The target is pimeloyl-ACP methyl ester carboxylesterase from Actinomycetota.

Target sequence: MSTFLLLHGGGGVQTMSGFGDLLAERTQSRVMLPTHPGFGGTPRSAGVTTVADLAASYVEMLDELDLTDVTVIGNSFGGWLAAEIALRKSPRVTGVAIVDGIGIEVDGHPLTDVSGLSPAELRTYSFHDPAKLPVPPSAGGPSPDVQALLAYTGPTMSDPTLLERLGDIDVPVHVVWGESDRIADPEYGKAYAAAIPRSTYTLLPATGHLPQLETPELLLAAVLS

Starting nanobody sequence: QVQLVESGGGLVQAGDSLRLACAASGIRLRYLDMGWFRQAPGKEREYIARISTVGSSTYYADSVKGRYTISRDNAKNTAYLQMNSLKPEDTANYYCAAAISFTLVKWEKGFDYWGQGTQVTVSS

This is the structural model for those sequences.
């Protein structure tokens, strides 16, 4: 039985639950959507402090659950996490989708600093059509989820070694990007894809940083292609 | 080999409380959502409660909300159902179940592991 592991970004597990339902219905596959420790008011796990530590903990989870034929789909922070999982070379992971991911450093295409944005600003940076979507998680002040995110990623939300290390990924990777993403722009996404030997790059029209919320059918088509 | 074993069932009077336990072996519960179901004779199985892997989210059916409390102790690899203010209509075989890390909503589907059940009988 194939398994999808969905990895949420800074907006929390609820930002992917609808897509998880859609994916399960359309594929008849097992869909997992864990809450990252520290998000949603949950405690951090002892000894799990970095993105690499969290990636290792998810590989351990796959081992304990004896899962095979796993496709990892990550959005934003979850996209970085998906890349780090792929770099660990678990034989259980057979494919990856990086959806508007972060974690790399691309000259001339910096990530937008979300910690300083008001909720209204975050909506305009995150969505192609923010009027049609629920208010994104709060920003512009300390929130538990933003603090949890930054504790994993550090203040730059990147690892300067990641872009080069992506060349070591040896599974198929879909790199999927919203054309209106103003958090990590499409050129940032192209750099992600260019660094991965067995990748495709799909640009989603009328879509921002959260395709699973804004254009879930387009994301589904891209991930299953 | 994964096993879930319920305990704590029995015969009680209306208004009493009872605590069910679900002990797991062969897997660490911290990776799993835990749920409770019940089935009265001749009726369909009813999904009554769920708790997320880390205990941050819970669900309760309207029939038990306010009277039942699901909890978990991941260090003891055990989940619990505290049942208060019991009624004769709560008489059923109670099953614990585990889902591989689904936080997906209200779905009563997708539970991968099931206990054998423990009987709760509430006399009027």
């Amino acid at each position: 039985m194939s398994t999808f592991l969905l990895l949420h970004g800074g907006g929390g597990v609820q930002t992917m639950s609808g897509f998880g339902d859609l994916l399960a219905e359309r594929t008849q596959s097992r869909v997992m959507l864990p809450t990252h420790p520290g998000f949603g008011g949950t405690p951090r796990s002892a000894g799990v402090t970095t993105v690499a530590d969290l990636a290792a903990s998810y590989v351990e989870m796959l081992d304990e659950l004896d899962l095979t034929d796993v496709t990892v789909i990550g959005n934003s922070f979850g996209g970085w996490l998906a890349a780090e999982i792929a770099l660990r070379k678990s034989p259980r992971v057979t494919g990856v989708a990086i959806v508007d991911g972060i974690g790399i450093e691309v000259d001339g295409h910096p990530l937008t600093d979300v910690s300083g944005l008001s909720p209204a600003e975050l909506r305009t940076y995150s969505f192609h059509d923010p009027a049609k979507l629920p208010v994104p998680p709060s920003a512009g002040g300390p929130s538990p989820d933003v603090q949890a995110l930054l504790a994993y990623t550090g203040p730059t939300m990147s690892d300067p070694t990641l872009l080069e290390r992506l060349g070591d990924i040896d599974v198929p990777v879909h790199v999927v990007w919203g054309e209106s993403d103003r958090i990590a722009d499409p050129e940032y996404g192209k750099a992600y894809a260019a660094a991965i030997p067995r990748s495709t790059y799909t640009l989603l029209p009328a879509t921002g940083h959260l395709p699973q919320l804004e254009t879930p059918e387009l994301l589904l088509a891209a991930v299953l292609s | 080999q994964v096993q879930l074993v319920e305990s704590g069932g029995g015969l009680v009077q209306a208004g009493d409380s009872l605590r069910l336990a679900c002990a797991a072996s062969g897997i660490r519960l911290r990776y799993l959502d835990m749920g409770w179901f019940r089935q009265a004779p001749g009726k369909e199985r009813e999904y009554i409660a769920r708790i997320s892997t880390v205990g941050s989210s819970t669900y309760y059916a309207d029939s038990v909300k306010g009277r039942y409390t699901i909890s978990r102790d991941n260090a003891k690899n055990t989940a619990y159902l505290q049942m208060n203010s019991l009624k004769p209509e709560d008489t059923a075989n109670y099953y614990c179940a585990a889902a591989i890390s689904f936080t997906l909503v209200k779905w009563e589907k997708g539970f991968d592991y099931w206990g054998q059940g423990t009987q709760v009988t509430v006399s009027s």

Every structure and every effect on binding here comes from a prediction model, and none from a laboratory test.

## Design 1: F102->Y

With F102->Y, predicted engagement of the target stays about the same. In the binder's CDR3 loop, F102 (we number sequentially along each chain) rests against target M32. Tyrosine also reaches target S17 and L33 and makes a backbone hydrogen bond with V31. The extra contacts bring no clear gain, so the starting nanobody remains our incumbent, the best design so far.

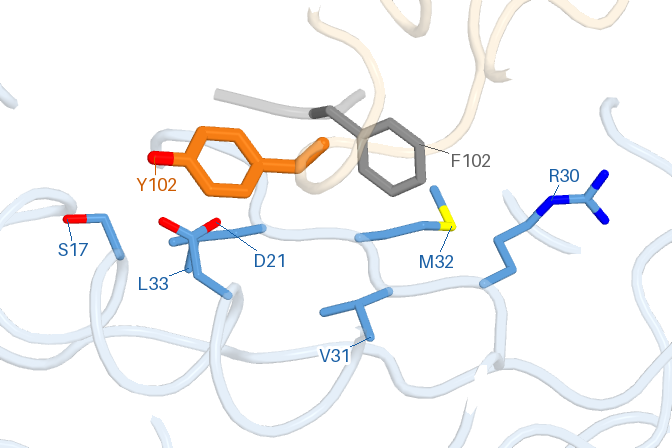
F102->Y, with the old side chain gray, the new one orange, and target residues including S17, V31, M32 and L33 blue. These views use one predicted model apiece and draw its polar contacts as dashes; the text counts only contacts that most of the models share.

## Design 2: T103->F, L104->F, W107->R

If we make T103->F, L104->F and W107->R, the nanobody is predicted to bind better. In CDR3, T103 and L104 only graze the target. F103 now lies across target S17, G20, D21, V31 and L33, where a helix neighbours a strand, while F104 meets the helix at A24 and E25. Position 107 makes no lasting contact either way.

Elsewhere, binder S101 gains contact with target R30 and a hydrogen bond to the V31 backbone, while binder R28 loses a backbone hydrogen bond to target E64. The larger rings plausibly cover more surface, but we cannot credit any replacement alone. All three enter the new incumbent.

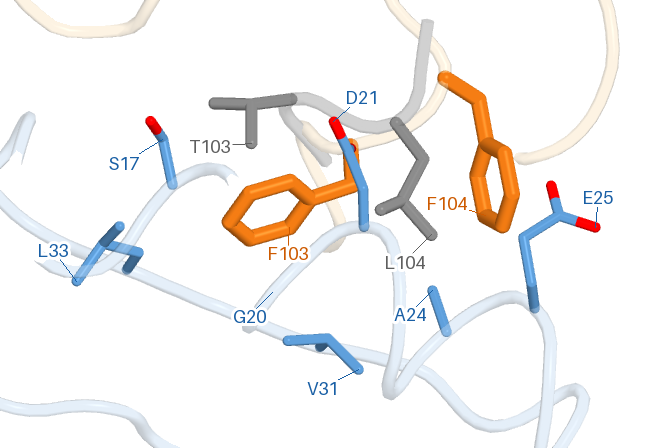
T103->F and L104->F near target S17, D21, A24 and E25, with the old binder superimposed on the new pose.

## Design 3: L32->Y, F103->H, D112->S

Carrying L32->Y, F103->H and D112->S, the binder is expected to attach far less firmly. In the incumbent, L32 of CDR1 brushes target L65, F103 covers its broad patch, and D112 of CDR3 forms a salt bridge with target R30. The variant cannot be placed reliably, so lost packing and charge pairing are only possible explanations.

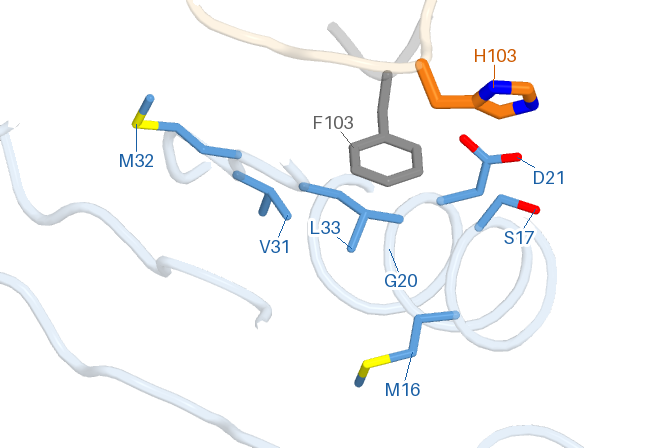
F103->H near target S17, G20, D21 and L33, with the variant superimposed on the earlier pose.

## Design 4: I100->E

The replacement is I100->E, and the computed verdict is strongly destabilizing for binding. I100, in CDR3, nestles among target R30, M32, L65 and L67. With glutamate, no dependable arrangement emerges. Burying a charge in this largely hydrophobic pocket is probably costly, even beside an arginine.

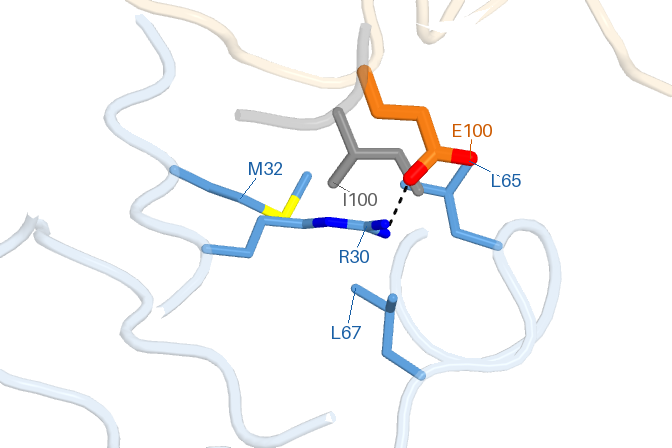
I100->E among target R30, M32, L65 and L67.

## Design 5: F103->Y

Following F103->Y, predicted affinity falls below the incumbent's. Tyrosine keeps most of the ring's packing and adds hydrogen bonds to target S17 and D21. However, it loses target V31, and binder S101 no longer rests on target R30. Perhaps accommodating the hydroxyl shifts the loop, costing more than those bonds repay.

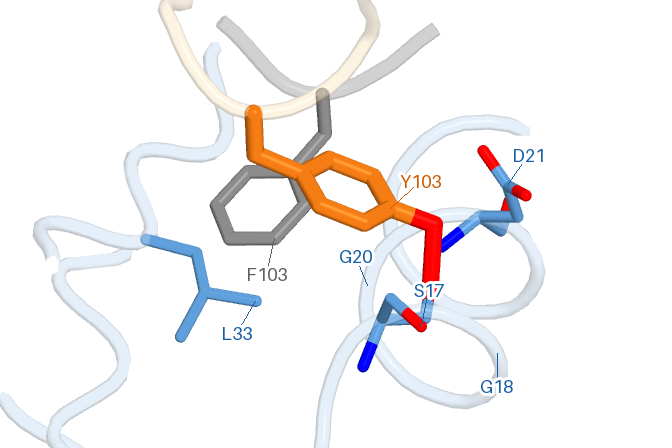
F103->Y near target S17, G20, D21 and L33, with the old binder superimposed on the new pose.

## Design 6: Y31->H

With Y31->H, modelled engagement of the target wanes. Y31, in CDR1, leans on M61 and E64 of a target helix. Histidine keeps only M61, suggesting that its smaller ring covers too little of this surface.

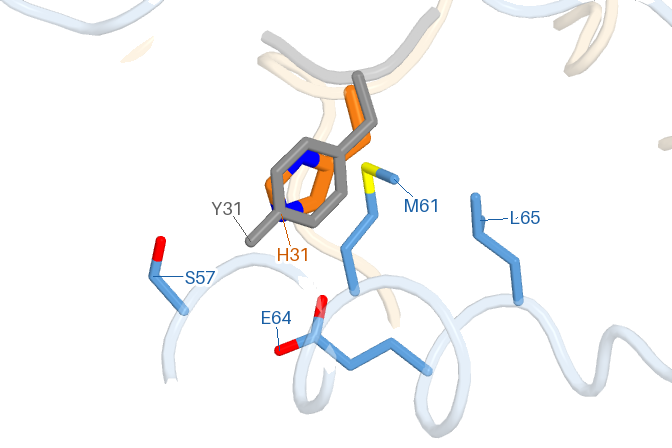
Y31->H beside target S57, M61, E64 and L65.

## Design 7: Y31->Q, I100->Y, F102->L

If we combine Y31->Q, I100->Y and F102->L, predicted binding is far worse. We have altered the ring against target M61, the isoleucine in the pocket, and the ring against target M32, L33 and P34. With no trustworthy placement for the variant, we cannot divide the blame.

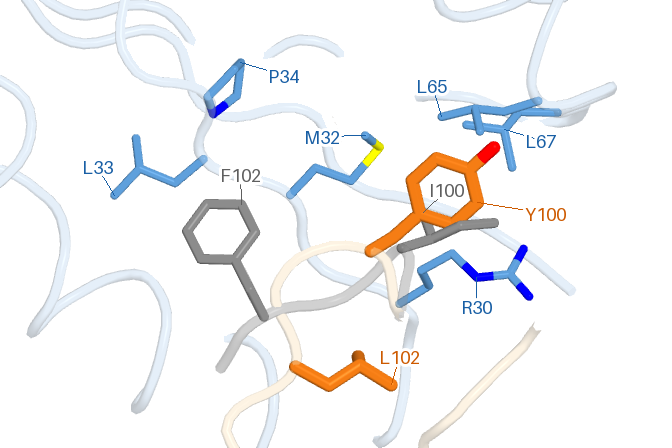
I100->Y and F102->L near target M32, P34, L65 and L67, with the variant superimposed on the earlier pose.

## Design 8: Y31->R

Carrying Y31->R, the binder is predicted to hold on far less firmly. You might expect arginine to pair with target E64, which the tyrosine touches, but no convincing complex appears. Together with the histidine result, this suggests that the surface around target M61 prefers a broad aromatic ring.

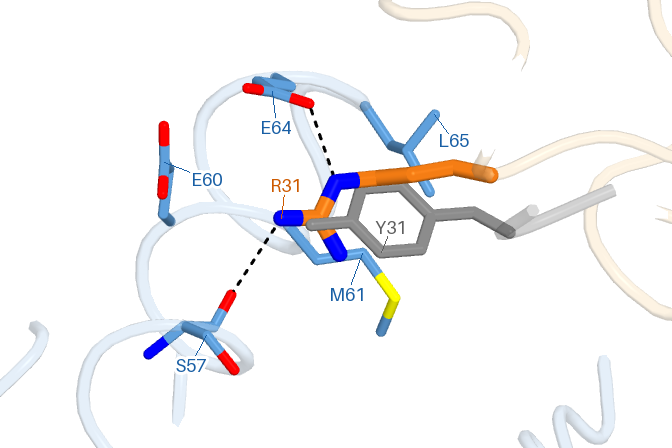
Y31->R beside target E60, M61, E64 and L65.

## Design 9: I27->V, R28->S, F104->M

For I27->V, R28->S and F104->M, the computed verdict is roughly neutral for binding. In CDR1, valine preserves the contact with target L65, while serine gives up salt bridges to target E60 and E64. M104 leaves target A24 and E25 and merely skims Q28 and S29, and binder F102 loses target M32. The contacts do not explain why these losses cost so little. Design 2 remains the incumbent.

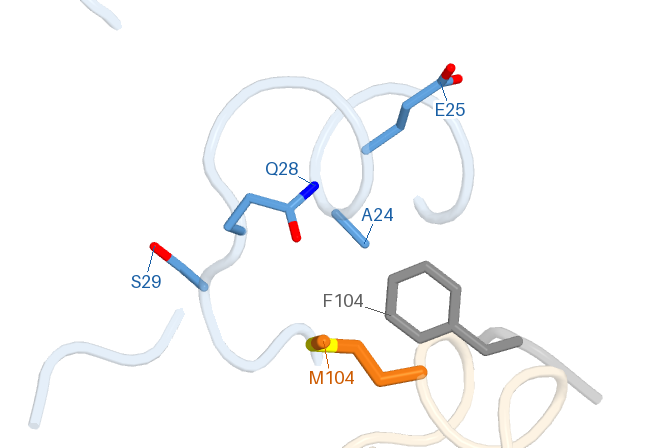
F104->M near target A24, E25, Q28 and S29.

## Design 10: R30->F, I100->F, R107->H

After R30->F, I100->F and R107->H in the binder, predicted affinity drops sharply against the incumbent. Neither arginine has a stable target contact beforehand, whereas I100 occupies the pocket. A rigid ring might crowd that space, but the replacements come together and the variant's position is uncertain.

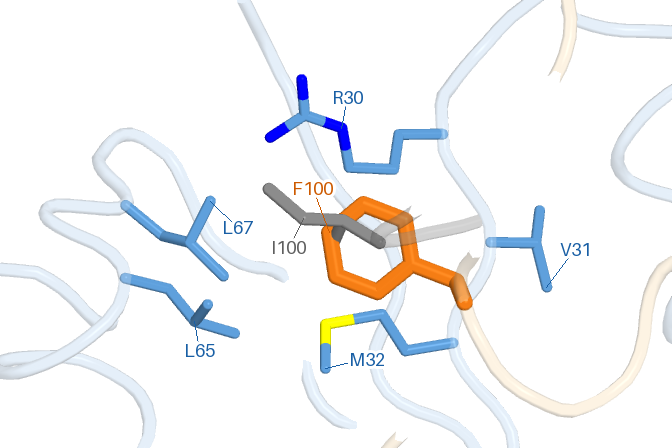
I100->F among target R30, M32, L65 and L67.

## Design 11: I27->Y, F103->Q, R107->H

With I27->Y, F103->Q and R107->H, predicted engagement weakens. Position 27 trades target L65 for E64. Glutamine abandons the F103 patch to hydrogen-bond with target R30, and position 107 still has no steady partner. Binder Y113 gains a hydrogen bond to the target L65 backbone, but I100 loses target L67 and F104 loses target A24. The new polar contacts seem not to offset the lost packing.

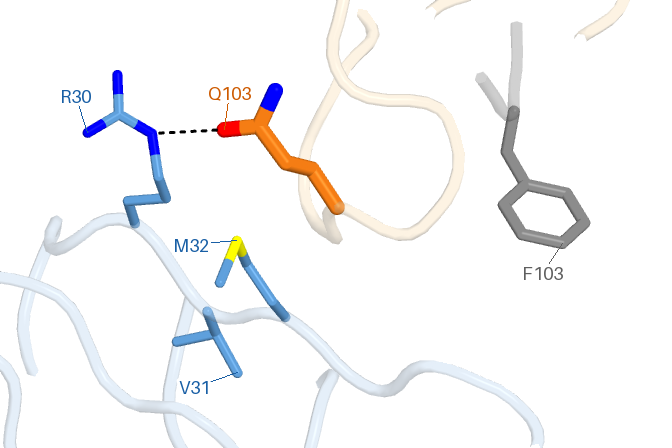
F103->Q near target R30, V31 and M32, with the old binder superimposed on the new pose.

## Design 12: F102->N

If we make F102->N, the nanobody is predicted to bind far better. Phenylalanine lies against target M32, L33 and P34. Asparagine instead makes a backbone-to-backbone hydrogen bond with target V31 and also bonds to the L33 backbone, although binder F104 loses target A24.

Recall that tyrosine also makes the V31 bond, in the starting nanobody, without clear benefit. The advantage may therefore lie in a compact polar side chain that satisfies the backbone just beyond the strand. N102 joins the incumbent.

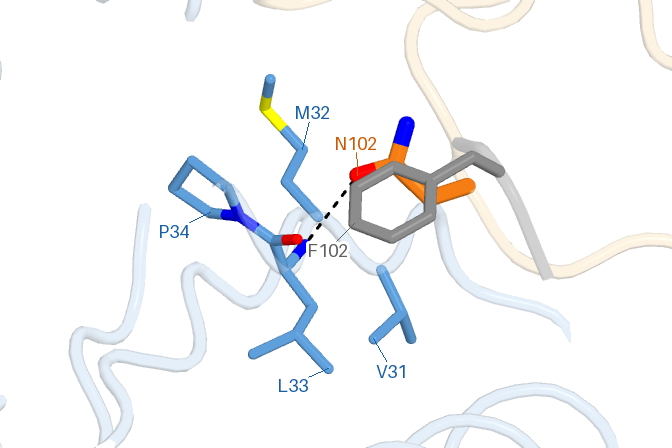
F102->N alongside target V31, M32, L33 and P34.

## Design 13: S101->W

Carrying S101->W, the binder is expected to attach much less firmly. This CDR3 serine sits against target R30 and hydrogen-bonds to the V31 backbone, whereas tryptophan hardly reaches V31. Binder N102 also loses its bond to target L33, I100 loses target L67, and I27 loses target E64. The bulk probably pries the loop away from the strand.

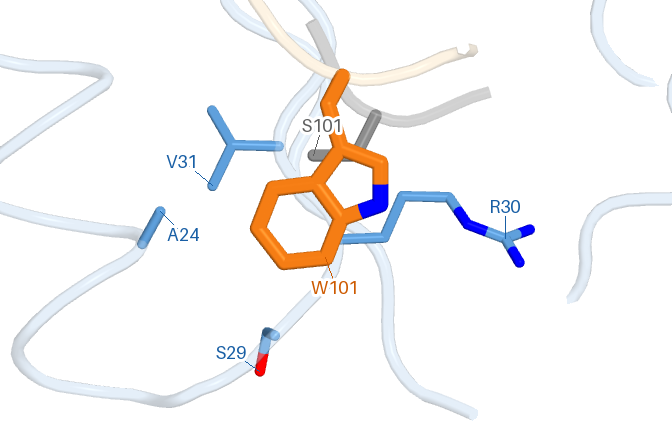
S101->W near target A24, S29, R30 and V31.

## Design 14: I100->L

The replacement is I100->L, and the modelled verdict is destabilizing for binding. Leucine keeps target R30 and L65 but loses M32 and L67. Since it matches isoleucine in size and is similarly hydrophobic, the pocket appears to care where the side chain branches.

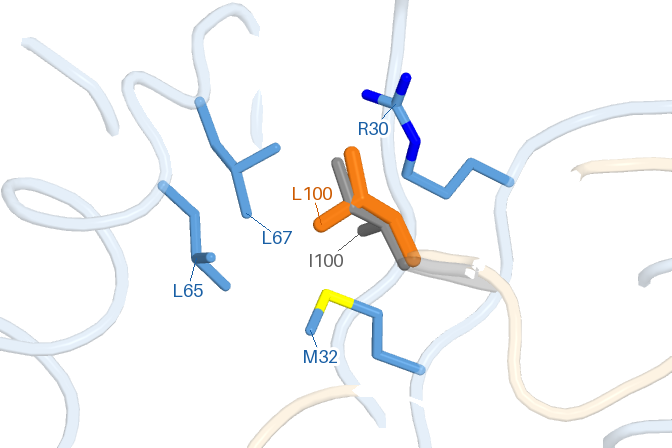
I100->L among target R30, M32, L65 and L67.

## Design 15: R30->Y, V54->Q, I100->Y

Following R30->Y, V54->Q and I100->Y, computed affinity falls far below the incumbent's. Beforehand, binder R30 in CDR1 touches target P37, and V54 in CDR2 touches target T42. Afterwards, we have no reliable complex to inspect. An oversized ring in the I100 pocket is again a suspect, though it is never tested alone.

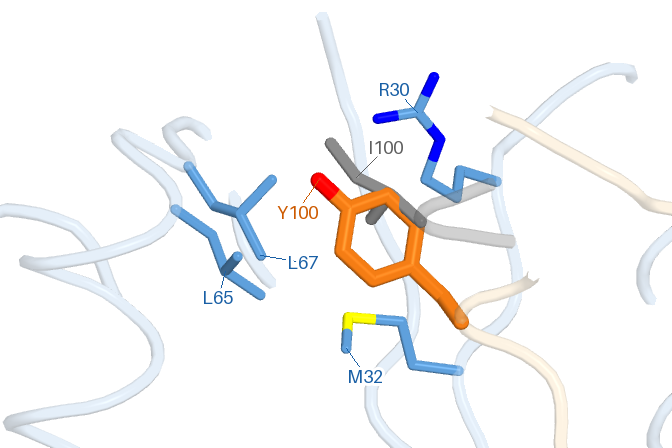
I100->Y among target R30, M32, L65 and L67.

## Design 16: G110->D

With G110->D, predicted engagement of the target strengthens. Neither residue at this CDR3 position makes a lasting target contact, yet binder F104 now settles against target D21, A24 and E25. Aspartate is less flexible than glycine, so it may help indirectly by steadying the loop. We keep it.

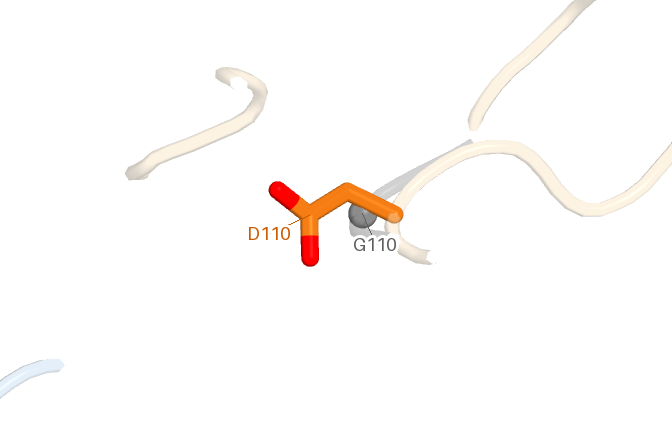
G110->D, with no target residue close enough to be drawn.

## What this target wants

Design 16 is the overall best, carrying F102->N, T103->F, L104->F, W107->R and G110->D. It is predicted to bind far better than the start, with a confidently modelled interface.

Final sequence: QVQLVESGGGLVQAGDSLRLACAASGIRLRYLDMGWFRQAPGKEREYIARISTVGSSTYYADSVKGRYTISRDNAKNTAYLQMNSLKPEDTANYYCAAAISNFFVKREKDFDYWGQGTQVTVSS

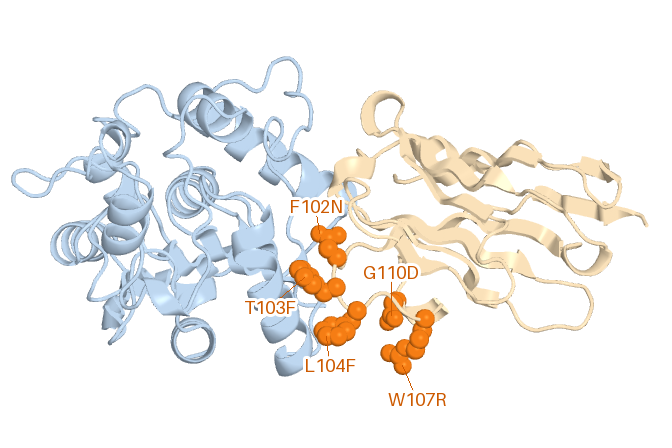
The final complex, with the target pale blue, the binder pale orange, and side chains that differ from the start as orange spheres.

The predictions favor a CDR3 fitted closely to the target's R30 to L33 stretch. That means isoleucine at binder position 100 for the hydrophobic pocket, small S101 and polar N102 for backbone hydrogen bonds, and phenylalanine at 103 between helix and strand. Aspartate at 110 seems to support this loop indirectly. In CDR1, they favor Y31 against target M61.

Binder F104 and the R28 salt bridges look more negotiable, while R107 and the D112 salt bridge are never tested alone. The predictions argue against charge, altered branching and probably rings at binder position 100, bulk at 101, more polar side chains at 103, and histidine or arginine at 31.